Mutating a nanobody against a Listeria XRE family regulator

The target was an XRE family transcriptional regulator from Listeria, possibly a single domain of it: MYVDINGLKKKISEKNKSINNVADYLGIDRSTFYRKLQNGGLTFTIREVHKIVDGIPLSKKEATEIFLCKKSLKCDKQKLVKN

The starting nanobody, numbered sequentially like the target rather than by an antibody scheme, was: QVQLQESGGGLVQPGGSLRLSCAASGSISSISLVGWYRQAPGKQREPVAISLGGGLNLYAEPVKGRFTISRDNAQNKVYLQMNSLKPEDTAVYYCWLATGTIADSSWGQGTQVTVSS

Backbone model:
């Protein structure tokens, strides 16, 4: 499973939230959240994934775009618009 | 570590249906992420469907409306109902489970699905 980190960051901003707001919601400090983003999101706990989907919030379409990302394709918002 | 065993693959005609099953050797919690990936010859493994639990199921665009993921947590099983199969659905299908972090996940050995006349 690959996470579209750039798409996630963009949705956080589009929902008028900051990295700090989301880190607080997840119950982790900002530096820990930033490291998880830099690691491609693979160190998110399953509980953190649930909180991200519910707390930002992400629609079903947005969650699909972020969490069903292919490694060989750059996870890119333009593909999401076409469907 | 949880071991995963897929079954239900085979040869089917275009327009046909198959149901894949995945048996897990350990418990699948209600919050576990479970899913199906596939790999066609000469291509990279790609996500097909992921169940986040709580009734939230995510599908790749090529399979949306045709495939349905489901789970039976009591029996430690995951299913993929595949309808209206097309030749481009031909691949090895892999069961996937994550229980701790996304990186801490398990894969099955795969089951072949071939859609051909």
């Amino acid at each position: 499973m690959y996470v579209d980190i750039n798409g996630l960051k963009k949705k956080i901003s589009e929902k008028n939230k900051s990295i700090n707001n989301v880190a607080d919601y997840l119950g982790i400090d900002r530096s820990t959240f930033y490291r998880k983003l830099q690691n491609g999101g693979l160190t998110f706990t399953i509980r953190e994934v649930h909180k991200i989907v519910d707390g930002i919030p992400l629609s079903k379409k947005e969650a699909t775009e972020i969490f069903l990302c292919k490694k060989s394709l750059k996870c890119d918002k333009q593909k999401l618009v076409k469907n | 570590q949880v071991q995963l065993q897929e079954s239900g693959g085979g040869l089917v005609q275009p327009g046909g249906s198959l149901r894949l099953s995945c048996a897990a050797s350990g418990s699948i919690s209600s919050i576990s992420l479970v899913g199906w990936y596939r790999q066609a010859p000469g291509k990279q493994r790609e996500p097909v469907a992921i169940s986040l639990g709580g009734g939230l199921n995510l599908y790749a665009e090529p399979v949306k409306g045709r495939f349905t993921i489901s789970r039976d947590n009591a029996q430690n099983k995951v299913y993929l109902q595949m309808n209206s199969l097309k030749p481009e659905d031909t691949a090895v299908y892999y069961c996937w489970l994550a229980t701790g972090t996304i990186a801490d996940s398990s894969w099955g050995q795969g089951t072949q699905v071939t859609v051909s006349s």

All the structures and outcomes that follow were computed, not measured in an experiment.

The first mutant, L58Y, was a predicted loss for binding. Leu58, in the nanobody's CDR2, had rested against the target's Ala63 and Leu68, whereas tyrosine lay against Lys60, Lys61 and Thr64. The nearby framework residue Pro47 also lost its contact with the target's Leu68. The larger ring seemed a poorer fit for this nonpolar patch, and the starting sequence remained the working design.

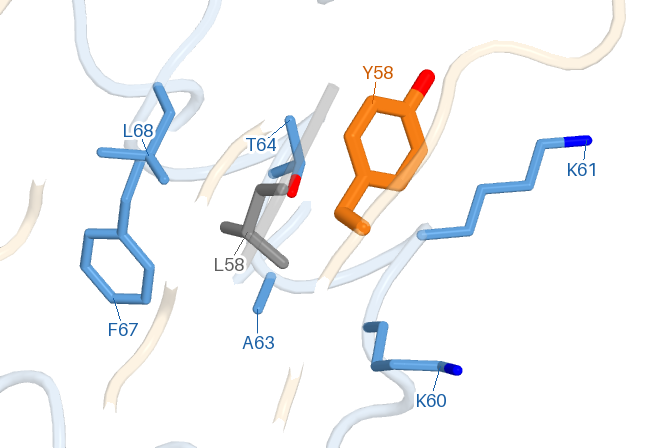
L58Y is shown with target Lys60, Lys61, Ala63, Thr64 and Leu68, with the old side chain gray, the new one orange and target residues blue. The close-ups each come from a single predicted structure, whose polar contacts are dashed; the text counts only contacts that most of the models share.

Y59I/T101F was evaluated next and gave a much looser predicted binder than the working design. Position 59 in CDR2 only grazed the target's Thr64 and Leu68 with either side chain. In CDR3, phenylalanine kept Thr101's contacts with target Thr43 and Thr45 but lost Phe44, and the neighboring Ile102 lost its backbone hydrogen bond to target Leu42. The ring may have disturbed this backbone pairing, although neither mutation was tested alone.

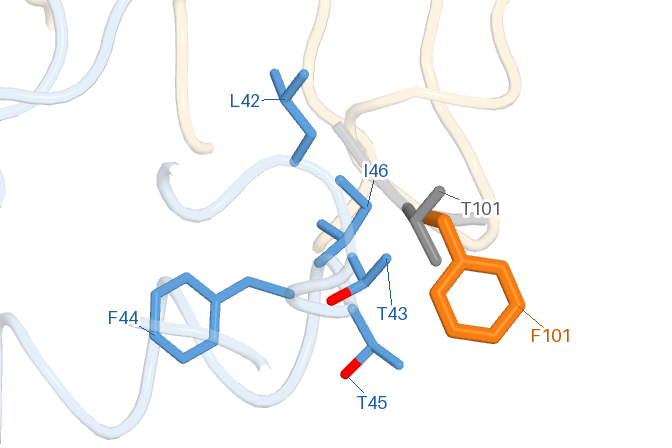
T101F is shown with target Leu42, Thr43, Phe44 and Thr45.

Given A103W, the nanobody was expected to bind far worse. Ala103 in CDR3 had sat against the target's Leu42 and formed a backbone hydrogen bond with it. The mutant could not be placed on the target with confidence, so its contacts were unknown. Where two backbones come this close, there may be little room for tryptophan.

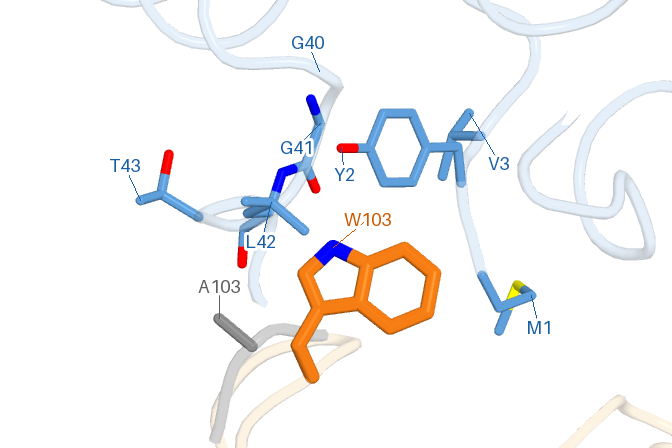
A103W is shown with target Met1, Val3, Gly41, Leu42 and Thr43.

Predicted affinity after L58E was reduced. Glutamate gave up leucine's contacts with target Ala63 and Leu68 for Lys61 and Thr64, and the nanobody shifted on the target. Although lysines were nearby, no salt bridge to the glutamate appeared. A charged group was probably a poor substitute for a side chain that covered nonpolar surface.

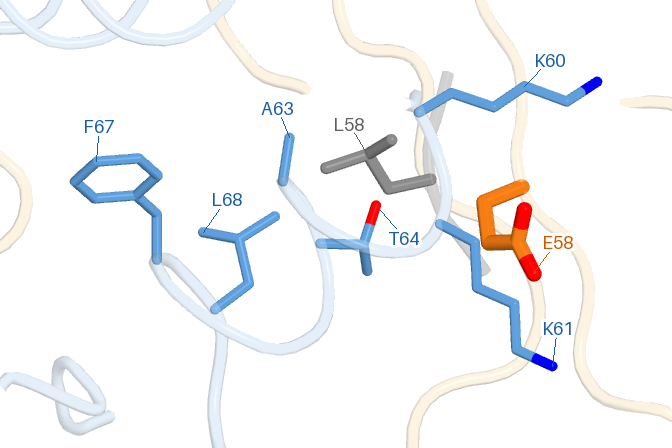
L58E is shown with target Lys60, Lys61, Ala63, Thr64 and Leu68.

Relative to the working design, L56F was predicted to bind better. Leu56 in CDR2 had touched only the target's Lys60. Phenylalanine kept that contact and reached Val53, while the nanobody's Leu58 also came to rest against Lys60. A broad ring can cover both a valine and the hydrocarbon stretch of a lysine, which plausibly explained the gain. This mutant became the working design.

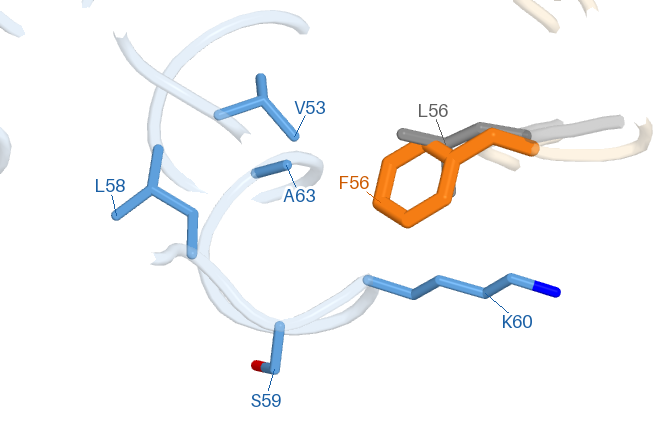
L56F is shown with target Val53, Lys60 and Ala63.

I102V was binding-neutral, or nearly so, in the prediction. Ile102 in CDR3 had touched the target's Met1, Leu42 and Val49 and made backbone hydrogen bonds to Leu42 and Phe44. Valine, one carbon smaller, touched Met1, Leu42 and Phe44 and kept only the bond to Phe44. The site apparently accepted either compact, branched side chain, and the working design kept isoleucine.

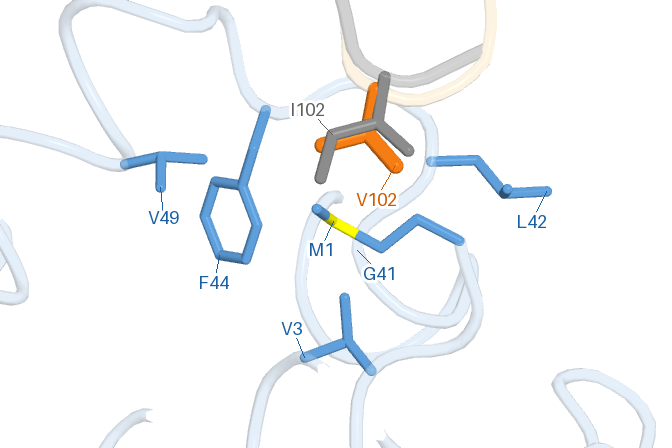
I102V is shown with target Met1, Leu42, Phe44 and Val49.

With I102F, the result was a much looser modelled binder. The ring retained isoleucine's nonpolar partners and added the target's Phe67, but the backbone hydrogen bond to Phe44 disappeared. In the framework, Tyr37 lost its hydrogen bond to target Met1, and Glu46 no longer lay snugly against target Lys70. Reaching an extra residue did not pay, perhaps because the bulk unsettled the surrounding interface.

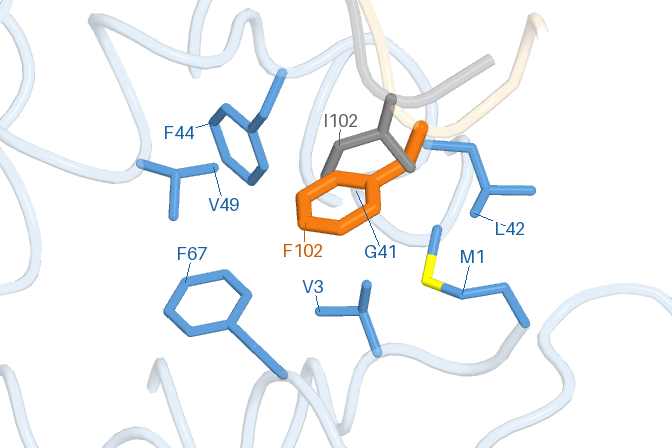
I102F is shown with target Met1, Leu42, Phe44, Val49 and Phe67.

If given A98Y, the nanobody was likely to bind much worse. Ala98 in CDR3 had nestled against the target's Ile46, and the tyrosine mutant yielded no reliable binding arrangement. As at position 103, a small side chain may have been what let the loop approach the target.

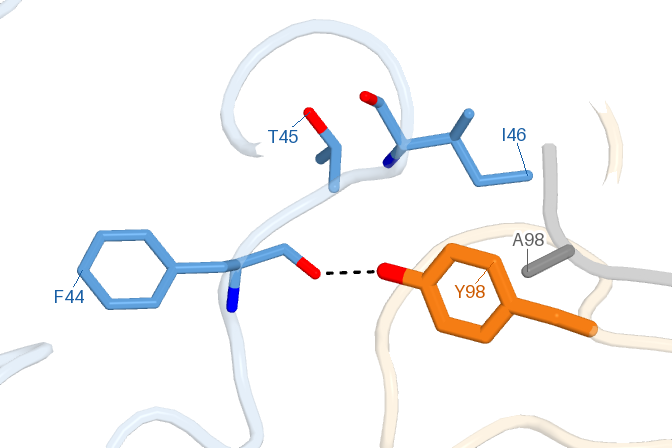
A98Y is shown with target Phe44, Thr45 and Ile46.

After Y59H/I102V, predicted affinity improved. Histidine, like tyrosine, only brushed the target's Thr64 and Leu68, and Val102 made the same contacts as when it was tried alone. Elsewhere, the nanobody's Ile31 gained a contact with target Ile46, while its Ala98 and Thr101 lost contacts with Ile46 and Thr45, respectively. Since I102V alone had been neutral, the gain presumably came from Y59H or from the combination, but the contacts did not explain it. Both mutations entered the working design.

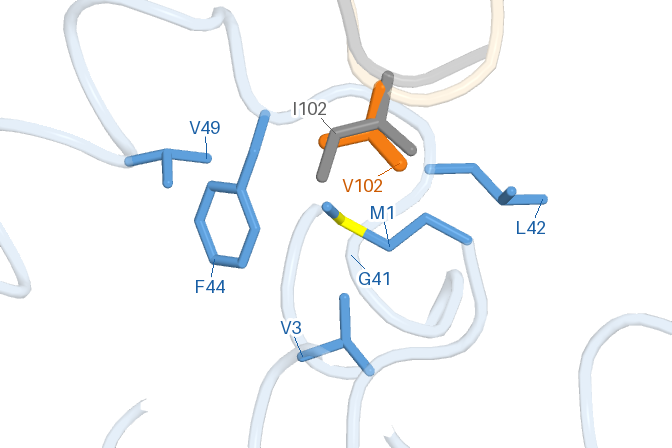
I102V, from the Y59H/I102V mutant, is shown with target Met1, Leu42, Phe44 and Val49.

Compared with this new working design, I31Y/T99V was predicted to bind far worse. Ile31 in CDR1 had lain against the target's Ile46 and His50, with its backbone hydrogen-bonded to His50, while Thr99 in CDR3 had just skimmed Ile46. Neither replacement kept a stable contact with the target. Position 31 had more to lose, but the two effects could not be separated.

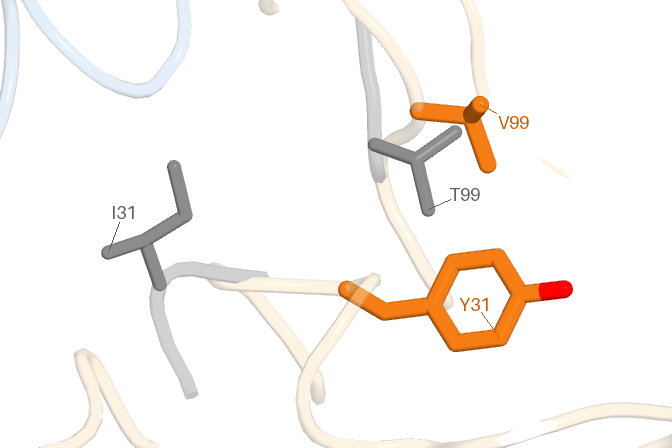
I31Y/T99V is shown with the old binder laid onto the new pose and no target residue close enough to be drawn.

I31N/L58N was a large predicted loss for binding. It put polar amides in place of two hydrophobic side chains: Ile31, beside the target's Ile46 and His50, and Leu58, beside its Lys60, Ala63 and Leu68. No dependable model of the complex emerged. Removing nonpolar contact from two sites at once was a plausible cause, though either mutation might have sufficed.

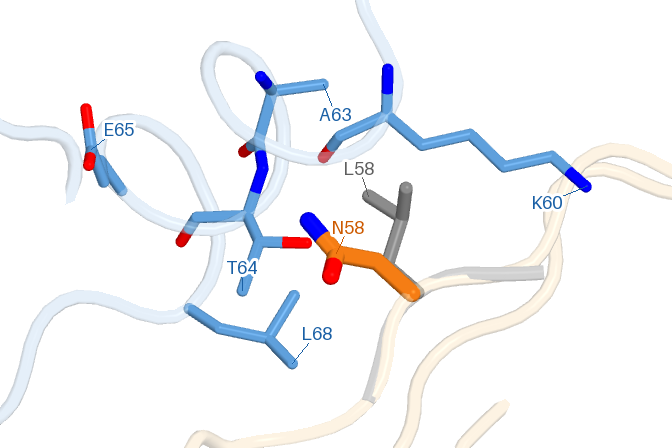
L58N is shown with target Lys60, Ala63, Thr64 and Leu68, with the mutant laid onto the earlier design's pose.

L52V made for a much looser predicted binder than the working design. Leu52 in CDR2 had touched the target's Val53 and hydrogen-bonded through its backbone to His50. Valine preserved the bond and leaned on His50 but no longer reached Val53, and the nanobody's Ile31 lost its contact with target Ile46. The shorter side chain probably left this nonpolar site underfilled.

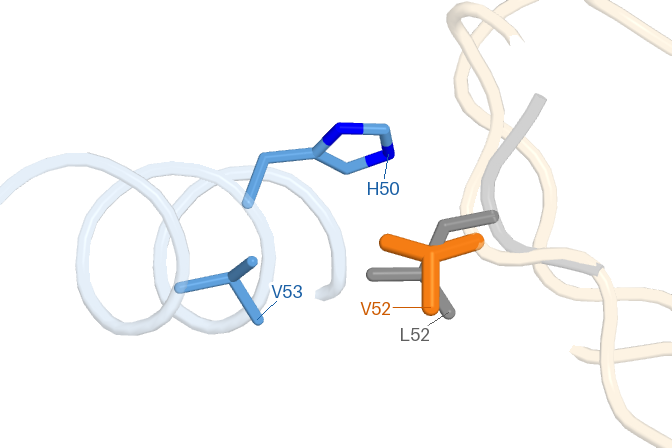
L52V is shown with target His50 and Val53.

Carrying F56Q, the nanobody was expected to bind far worse. In the working design, Phe56 covered the target's Val53, Lys60 and Ala63. Glutamine exchanged all of these for a hydrogen bond to target Asp54. An exposed hydrogen bond competes with water and often gains little, so this result, like that of L56F, suggested that nonpolar coverage mattered most here.

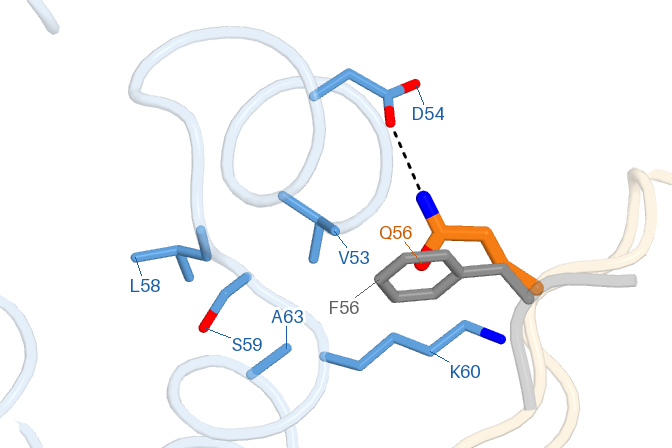
F56Q is shown with target Val53, Asp54, Lys60 and Ala63.

Computed affinity fell after I31T/T101I. Thr31 kept the backbone hydrogen bond to the target's His50 but lost isoleucine's side-chain contacts with Ile46 and His50. At position 101, isoleucine touched target Phe44 and Thr45, where threonine had touched Thr43 and Phe44. Thinner packing at position 31 may have contributed, but the pairing again left the cause open.

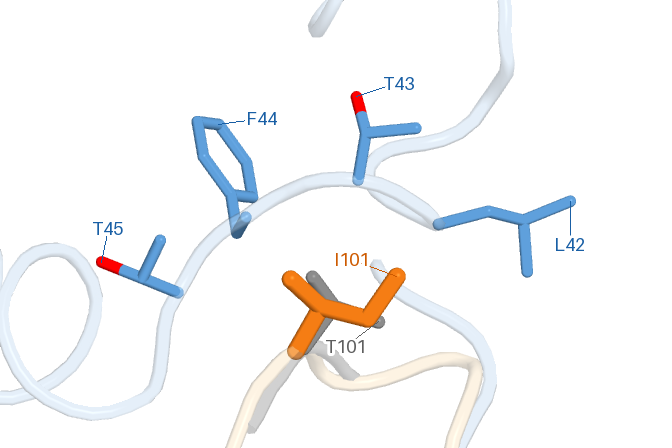
T101I is shown with target Thr43, Phe44 and Thr45.

Relative to the working design, L58I was predicted to bind worse. Isoleucine retained the contacts with target Lys60, Ala63 and Leu68 and even added Thr64. Farther away, the nanobody's Ile31, Leu33 and Gln44 lost contacts with the target's Ile46, Val49 and Lys71, respectively. The local contacts did not account for the loss. Taken with the tyrosine and glutamate mutants, it suggested that leucine's shape mattered as well as its hydrophobicity.

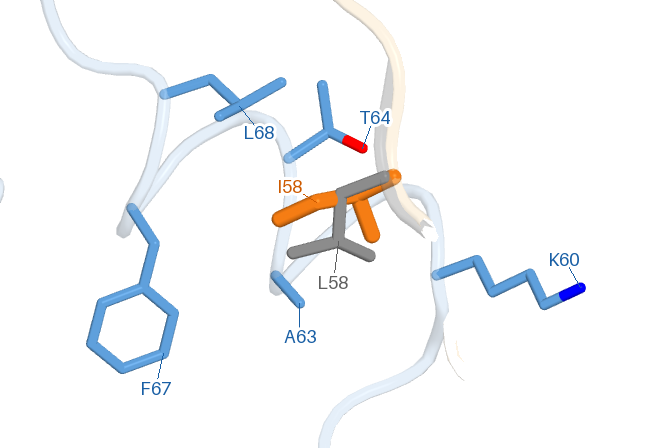
L58I is shown with target Lys60, Ala63, Thr64 and Leu68.

L33F was a loss for modelled binding. Leu33 in CDR1 had touched the target's Ile46 and Val49, and phenylalanine added Met1 and His50. However, the nanobody's Leu52 lost its contact with target Val53, as had happened with L52V. The ring may have gained its contacts at a neighbor's expense.

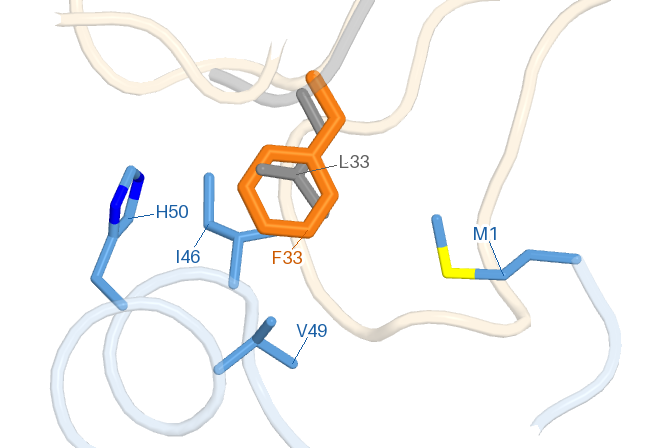
L33F is shown with target Met1, Ile46, Val49 and His50.

L52F produced a tighter predicted binder than the working design. Leucine's backbone hydrogen bond to the target's His50 was lost, but the ring spread across Val49, His50, Val53 and Phe67, where leucine's side chain had reached only Val53. The nanobody's Leu33 traded target Val49 for Met1 and His50. Valine, leucine and phenylalanine thus ranked in order of size, consistent with a hydrophobic site that had room to fill. The mutation was kept.

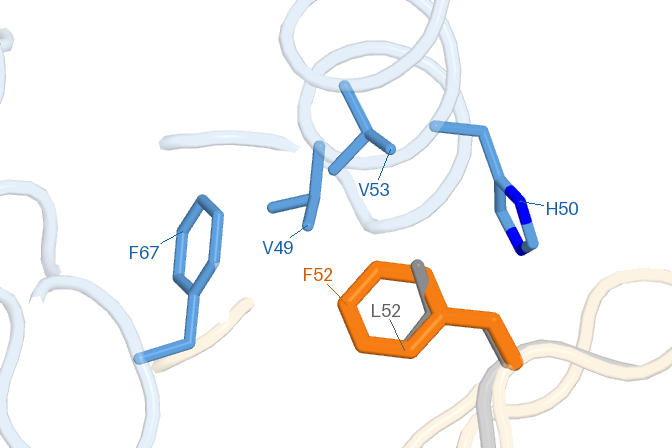
L52F is shown with target Val49, His50, Val53 and Phe67.

The best design overall carried L52F/L56F/Y59H/I102V, had a confidently modelled interface and was predicted to bind far better than the starting nanobody. Its sequence was: QVQLQESGGGLVQPGGSLRLSCAASGSISSISLVGWYRQAPGKQREPVAISFGGGFNLHAEPVKGRFTISRDNAQNKVYLQMNSLKPEDTAVYYCWLATGTVADSSWGQGTQVTVSS

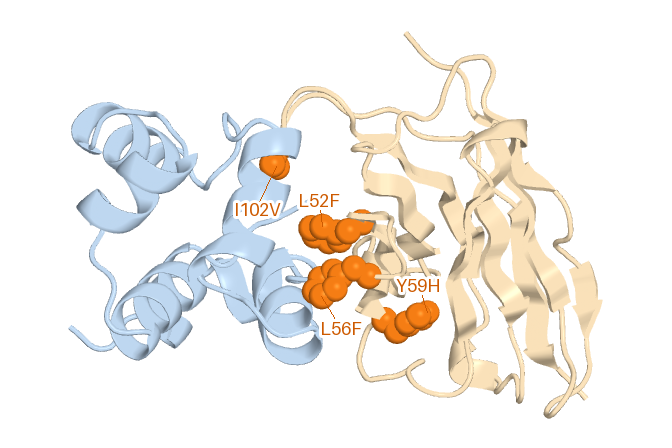
The whole final complex is shown with the target pale blue, the binder pale orange and the side chains that differ from the start as orange spheres.

For this target, the predictions favored a hydrophobic CDR2. That meant phenylalanine at nanobody position 52, against the target's Val49, His50, Val53 and Phe67, phenylalanine at 56, over Val53, Lys60 and Ala63, and leucine at 58, against Lys60, Ala63 and Leu68. His59 was favored alongside Val102, for reasons that stayed unclear. In CDR1, leucine outperformed phenylalanine at 33, and Ile31 appeared worth keeping, although it was only ever changed as part of a pair.

In CDR3, the predictions favored compact side chains: alanine at 98 and 103, and valine or isoleucine at 102. These went with backbone hydrogen bonds from the nanobody's Gly100, Val102 and Ala103 to the target's Ile46, Phe44 and Leu42. The final model also retained a salt bridge between framework Glu46 and target Lys70, whose importance was untested. The changes to avoid were aromatic rings at nanobody positions 33, 58, 98, 102 and 103, a shorter side chain at 52, and polar replacements at 56 or 58.